Biochemist: The target is the iron-only hydrogenase system regulator, possibly just one domain of it: MQDHIILGIHIINRMKDAVQIQAIFSEFGCHIKTRLGLHDVDANACSPSGIVLLEIYGGIEIAEKMKAKLAAIPGVEVQMMHFAH

The starting minibinder is: MRRWRVRLRLRLEDDRLVVEAEVEDLDTGERQSQRFSLLLNVRLGSVIDVELEKGGRLVESERVRYTSPVATVEVEIVRN

Structural biologist: Every structure and outcome here is computed, and none has experimental support.

Biochemist: Take D to S at binder position 25, F to V at 36 and E to G at 53. D25 touches target F83, F36 covers target G8, H10 and I51, and E53 pairs backbones with target R35. Is the predicted effect on affinity enhancing, neutral or detrimental?

Structural biologist: Detrimental. The pose shifts, S25 has no steady partner, V36 moves to target Q79 and M81, and G53 loses the pairing. Losing an aromatic ring and loosening a strand with glycine could both contribute.

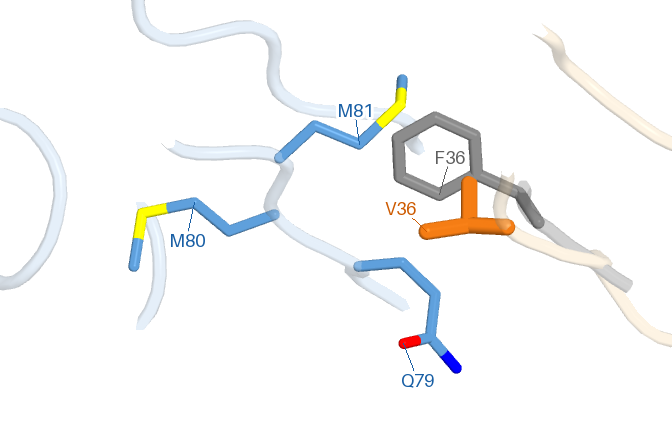
F to V at 36 by target Q79, M80 and M81, with the old binder overlaid on the new pose, the old side chain gray, the new orange and target residues blue. In every panel, a dashed line is a polar contact in that particular model; the description keeps to bonds found in a majority of the models.

Biochemist: What is the predicted verdict on L to K at binder position 10, which rests against target L38?

Structural biologist: Unfavourable; binding goes down, and no reliable pose emerges. A charged lysine is probably a poor partner for that leucine.

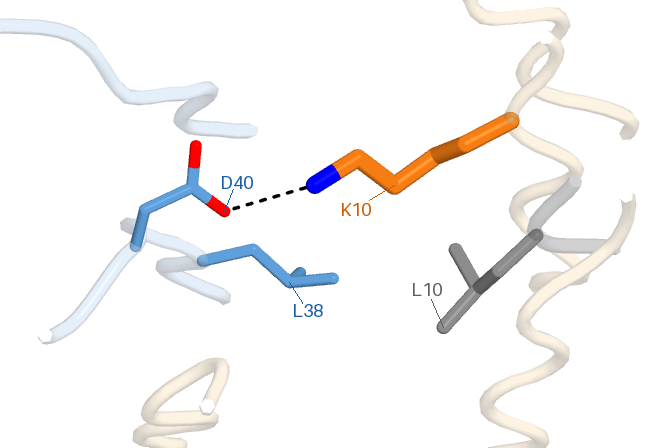
L to K at 10, with target L38 and D40.

Biochemist: Binder Q32 touches target M81 and F83 and hydrogen-bonds to the H82 backbone. Characterise the modelled outcome of Q to W at position 32.

Structural biologist: Impaired binding, with no convincing placement. Tryptophan may be too bulky and cannot reproduce the amide's bonding geometry.

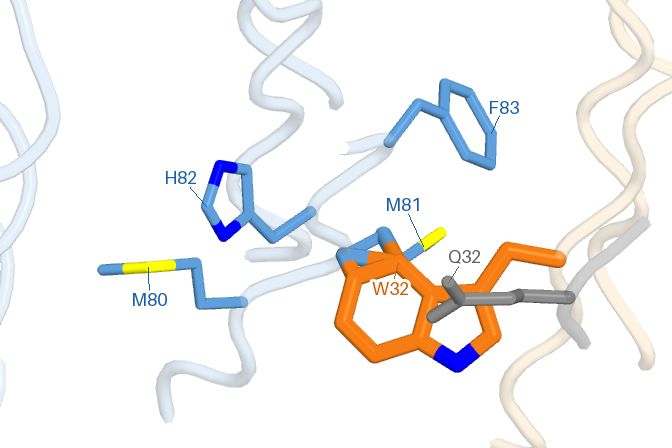
Q to W at 32, with target M81, H82 and F83.

Biochemist: Binder E30 also touches target F83. Is the variant with E to F at position 30 predicted to bind better?

Structural biologist: No, comparably. The new ring only grazes F83, so the aromatic pair seemingly adds little.

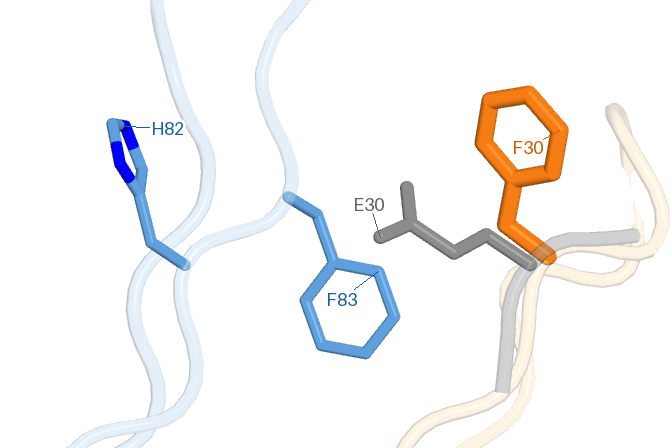
E to F at 30, with target H82 and F83.

Biochemist: Consider R to I at binder position 2, V to I at 23 and Q to A at 34. R2 skims target Q2, H4 and H85, V23 meets target M81 and F83, and Q34 touches target Q79 and M81, bonding to the Q79 backbone. An expected upgrade or downgrade?

Structural biologist: Neither; a sideways move. I2 settles against target H4 and H85, while I23 and A34 keep their neighbours. Added packing may offset the lost hydrogen bond.

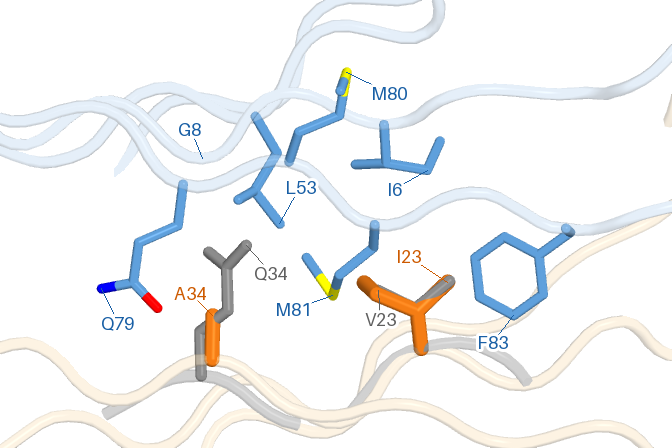
Q to A at 34 and V to I at 23, with target Q79, M81 and F83.

Biochemist: Now L to K at binder position 10, L to F at 38 and I to W at 77. In the target, these touch L38, the H10 and I51 pair, and T34, respectively. Should this bind worse than the baseline?

Structural biologist: Yes, far worse by prediction, with no dependable pose. The lysine already hurts alone, and the larger rings may add crowding.

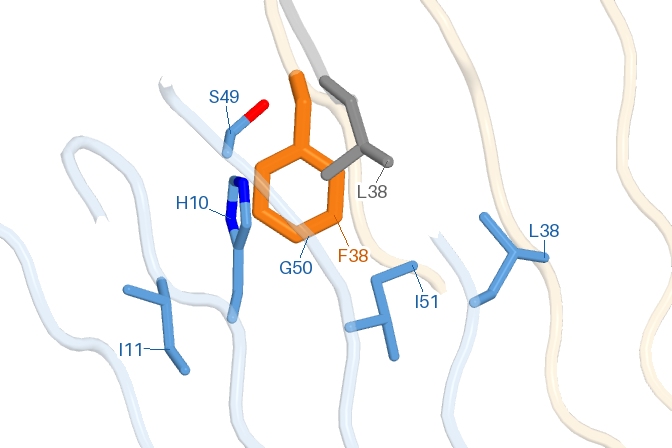
L to F at 38, overlaid on the earlier pose, with target H10 and I51.

Biochemist: How would you classify the predicted effect of V to A at binder position 19, S to I at 33 and R to H at 35? V19 contacts target I51, while S33 and R35 just brush target M81 and Q79, respectively.

Structural biologist: Detrimental. H35 gains a backbone hydrogen bond to target Q79 and I33 stays peripheral, but A19 hardly reaches I51. That lost hydrophobic contact is one possible cause.

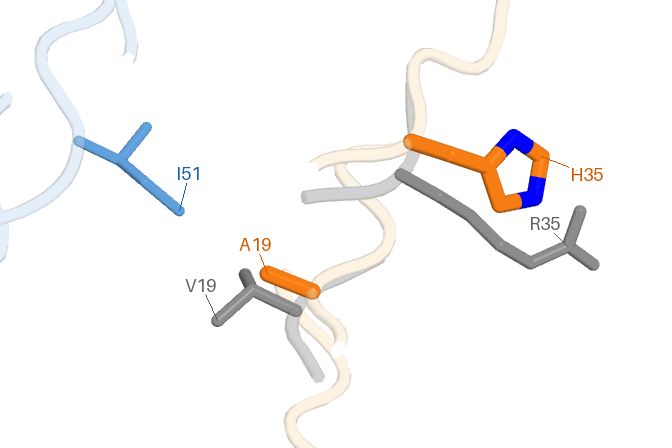
R to H at 35 and V to A at 19, with target I51.

Biochemist: Next are D to M at binder position 25, R to D at 31 and D to A at 49. D25 touches target F83, R31 grazes it, and D49 pairs with the target H39 backbone and touches V41. Your predicted verdict?

Structural biologist: Unfavourable. M25 adds target H4, D31 stays marginal and A49 keeps the pairing. Binder Q32 loses its bond to target H82, though Q34 gains one, so no single cause stands out.

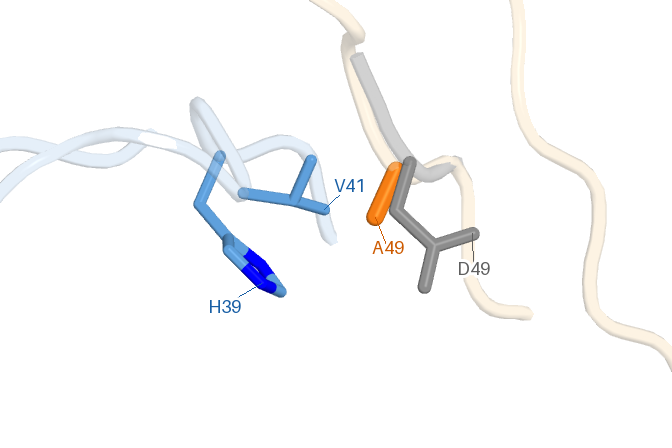
D to A at 49, with target H39 and V41.

Biochemist: Suppose binder Q34, F36 and R79 all become V. Q34 bonds to target Q79, F36 covers target G8, H10 and I51, and R79 forms a salt bridge with target E55, near K33. What is the modelled outcome?

Structural biologist: Impaired binding, and the pose is uncertain. Valine supplies no amide, ring or charge, so several losses probably combine.

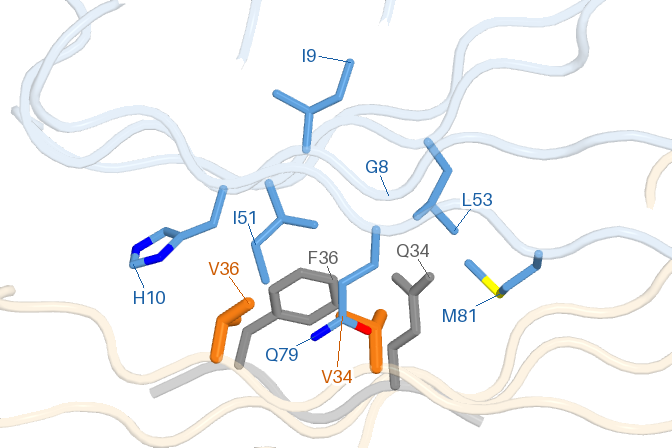
F to V at 36 and Q to V at 34, with target G8, H10, I51 and Q79.

Biochemist: Is Q to Y at binder position 34 alone, against target Q79 and M81, predicted to give the better binder?

Structural biologist: No, a worse one, with no trustworthy pose. Since alanine is tolerated in one combination, bulk seems a likelier problem than the missing amide.

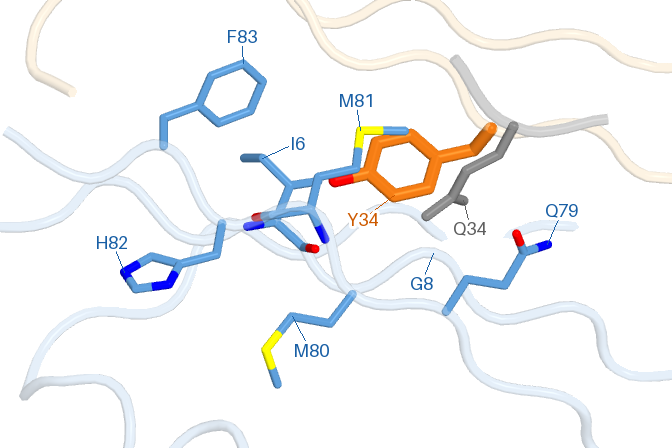
Q to Y at 34, overlaid on the earlier pose, with target Q79 and M81.

Biochemist: Binder E51 pairs backbones with target G37. Is E to Q at position 51 an expected upgrade or downgrade?

Structural biologist: An upgrade, and it becomes the baseline. The pairing persists, and binder R2 gains a hydrogen bond to target H85. Removing a negative charge may help, but the local contacts don't show why.

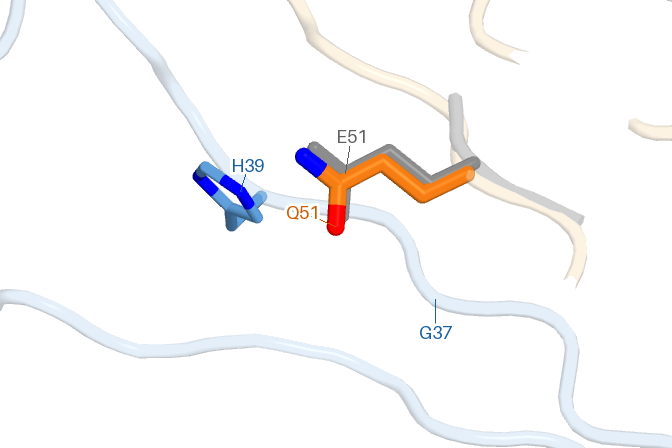
E to Q at 51, with target G37 and H39.

Biochemist: In this baseline, binder W4 leans on target I6. Should W to S at position 4 bind worse?

Structural biologist: No, it is predicted about the same. S4 hydrogen-bonds to target H4, the pose shifts, and binder R16 forms a salt bridge with target E77. These may compensate for the ring.

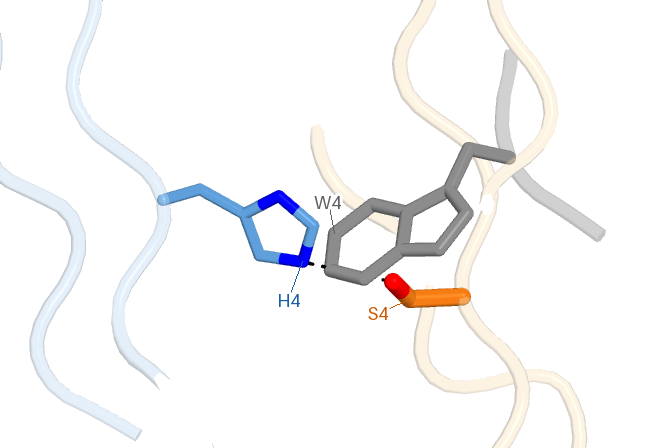
W to S at 4, with the old binder overlaid on the new pose, beside target H4.

Biochemist: Combine W to S at binder position 4 with R to E at 35 and L to A at 40. W4 touches target I6, R35 has a backbone hydrogen bond to target Q79, and L40 touches target S49. How is the predicted effect classified?

Structural biologist: Neutral. The pose shifts, with S4 bonding to target H4 and the R16 salt bridge appearing again, perhaps offsetting the weak contacts of E35 and A40.

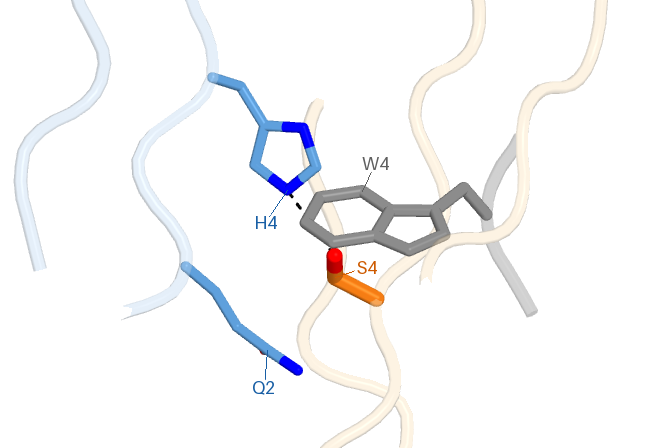
W to S at 4, with the old binder overlaid on the new pose, beside target Q2 and H4.

Biochemist: And the predicted verdict on R to E at binder position 35 alone, where the backbone bonds to target Q79?

Structural biologist: Unfavourable; binding drops. E35 only skims Q79, and losing that bond without a new pose may explain it.

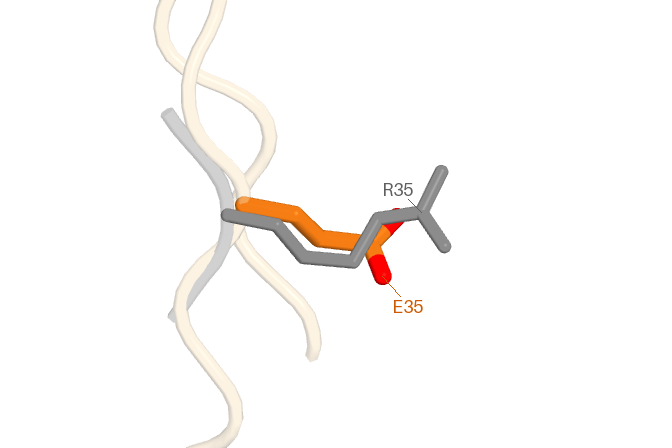
R to E at 35, with no target residue close enough to draw.

Biochemist: Take A to M at binder position 21, Q to N at 34 and I to Q at 77. A21 grazes target L53 and M81, Q34 bonds to target Q79, and I77 touches target T34. Characterise the modelled outcome.

Structural biologist: Greatly impaired binding, without a credible pose. Methionine may crowd the interface, asparagine may fall short, and glutamine gives up hydrophobic packing, but their effects can't be separated.

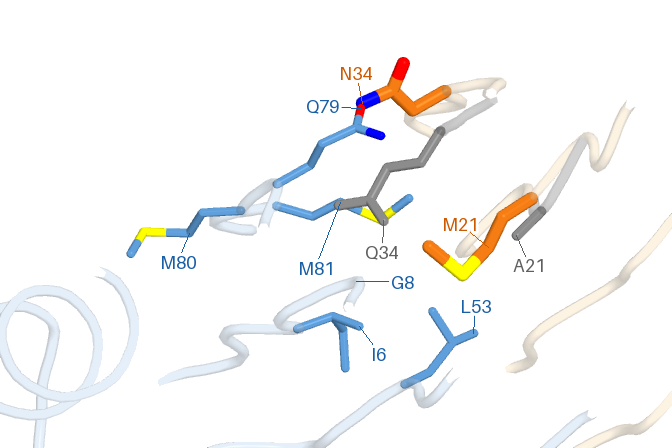
Q to N at 34 and A to M at 21, overlaid on the earlier pose, with target L53, Q79 and M81.

Biochemist: Consider R to E at binder position 35, E to R at 62 and Y to R at 66. R35 has its backbone bond to target Q79; the others lack steady contacts. Is this predicted to bind better?

Structural biologist: Yes, far better, and it is the new baseline. The pose shifts: binder W4 reaches target H85, V6 meets target H4, and R16 bridges to target E77. E35 just brushes target M81, and neither new arginine has a steady partner. Since E35 alone hurts, the arginines probably matter indirectly, perhaps through charge or strand arrangement.

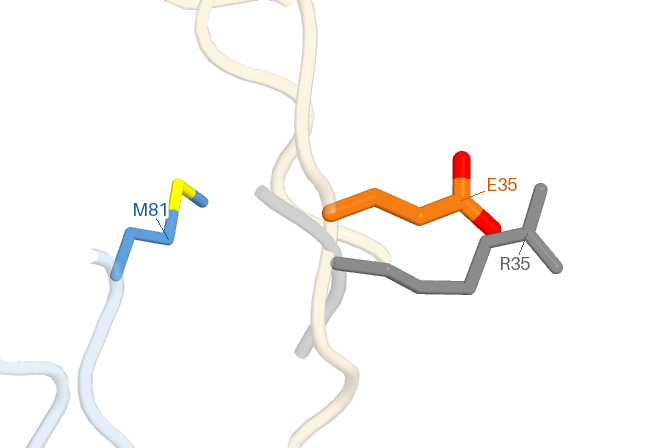
R to E at 35, with the old binder overlaid on the new pose, beside target M81.

Biochemist: From there, take R to T at binder position 2, Q to D at 32 and Q to L at 34. R2 has no steady partner, Q32 touches target F83, and Q34 touches target M81 and F83 and bonds to the H82 backbone. An expected upgrade or downgrade?

Structural biologist: A large downgrade. The pose shifts, T2 stays unengaged, D32 meets target M81 and F83, and L34 meets target Q79 and M81 without the hydrogen bond. That loss, and a charge against hydrophobic residues, are plausible causes.

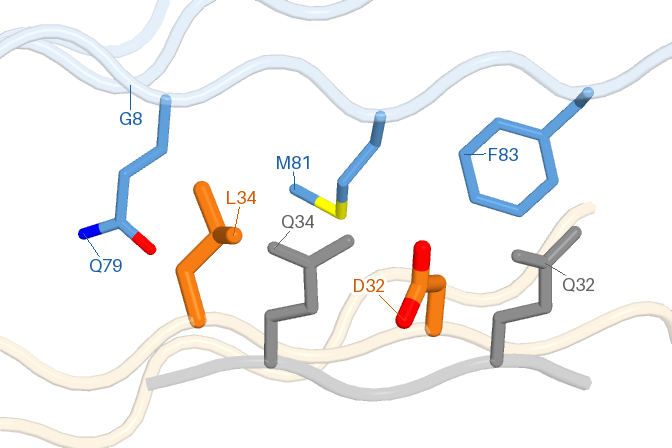
Q to L at 34 and Q to D at 32, with the old binder overlaid on the new pose, beside target Q79, M81 and F83.

Biochemist: What about R to A at binder position 2, F to Y at 36 and I to S at 48? R2 is free, F36 sits among target G8, L53 and Q79 to M81, and I48 touches target L38. Should it bind worse?

Structural biologist: Yes, far worse by prediction. A2 stays free, Y36 keeps only Q79 and M81, S48 still touches L38, and binder R16 loses its salt bridge. Hydroxyls may suit these largely nonpolar sites poorly.

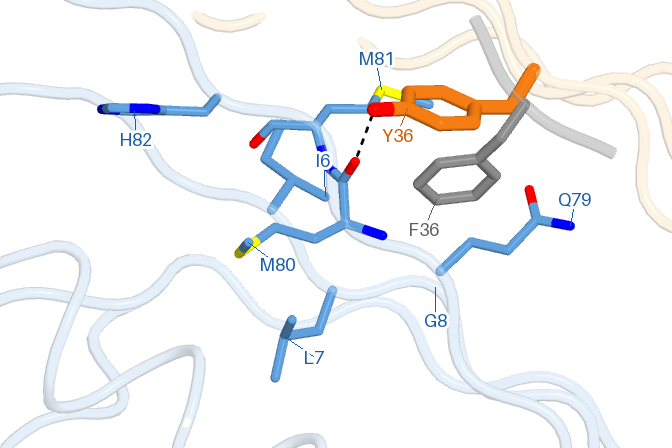
F to Y at 36, with target G8, Q79, M80 and M81.

Biochemist: Take E to M at binder position 20, E to W at 53 and R to Y at 63. E20 grazes target M81, E53 pairs backbones with target R35, and R63 touches target V41. How would you classify the predicted effect?

Structural biologist: Neutral. M20 remains peripheral and Y63 scarcely reaches V41. W53 keeps the pairing, which suggests the backbone matters more there than the side chain.

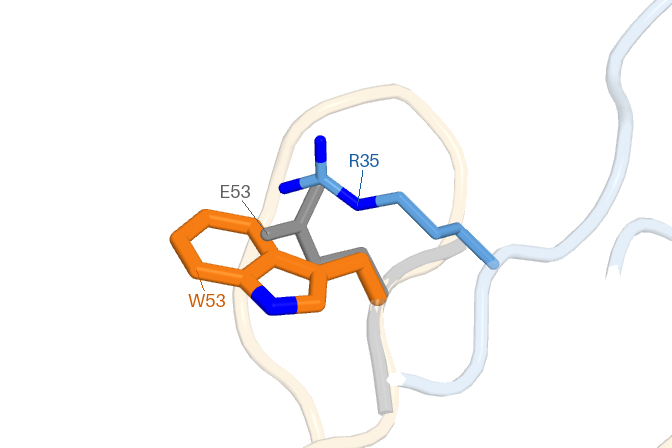
E to W at 53, with target R35.

Biochemist: Which design comes out best overall?

Structural biologist: The one carrying E35, Q51, R62 and R66, with a confident interface and predicted binding far better than the start: MRRWRVRLRLRLEDDRLVVEAEVEDLDTGERQSQEFSLLLNVRLGSVIDVQLEKGGRLVESRRVRRTSPVATVEVEIVRN

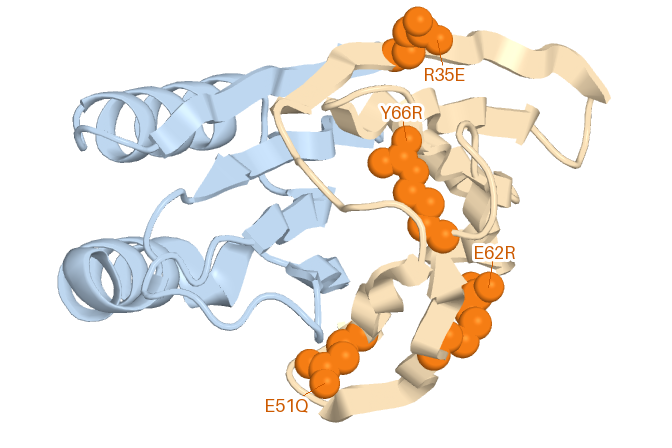
The whole final complex, with the target pale blue, the binder pale orange and side chains that differ from the start as orange spheres.

Biochemist: What does this target want from a binder?

Structural biologist: The predictions favor a strand, binder 47 to 55, pairing backbones with target K33 to V41, with neutral glutamine preferred over glutamate at 51. Hydrophobic binder I48, V50 and L52 cover target L36 and L38. Binder V19, A21, V23, F36 and L38 cover the face around target G8, I51, L53, M81 and F83. Polar anchors complete it: binder Q34 to the target H82 backbone, and binder R16 to target E77.

Binder positions 4 and 30 look tolerant, while E35, R62 and R66 are supported only as a set. The predictions argue against lysine at 10, tryptophan at 32, tyrosine at 34 and glutamate at 35 alone. Less certainly, because those changes come in groups, they argue against replacing F36 or putting glycine at 53.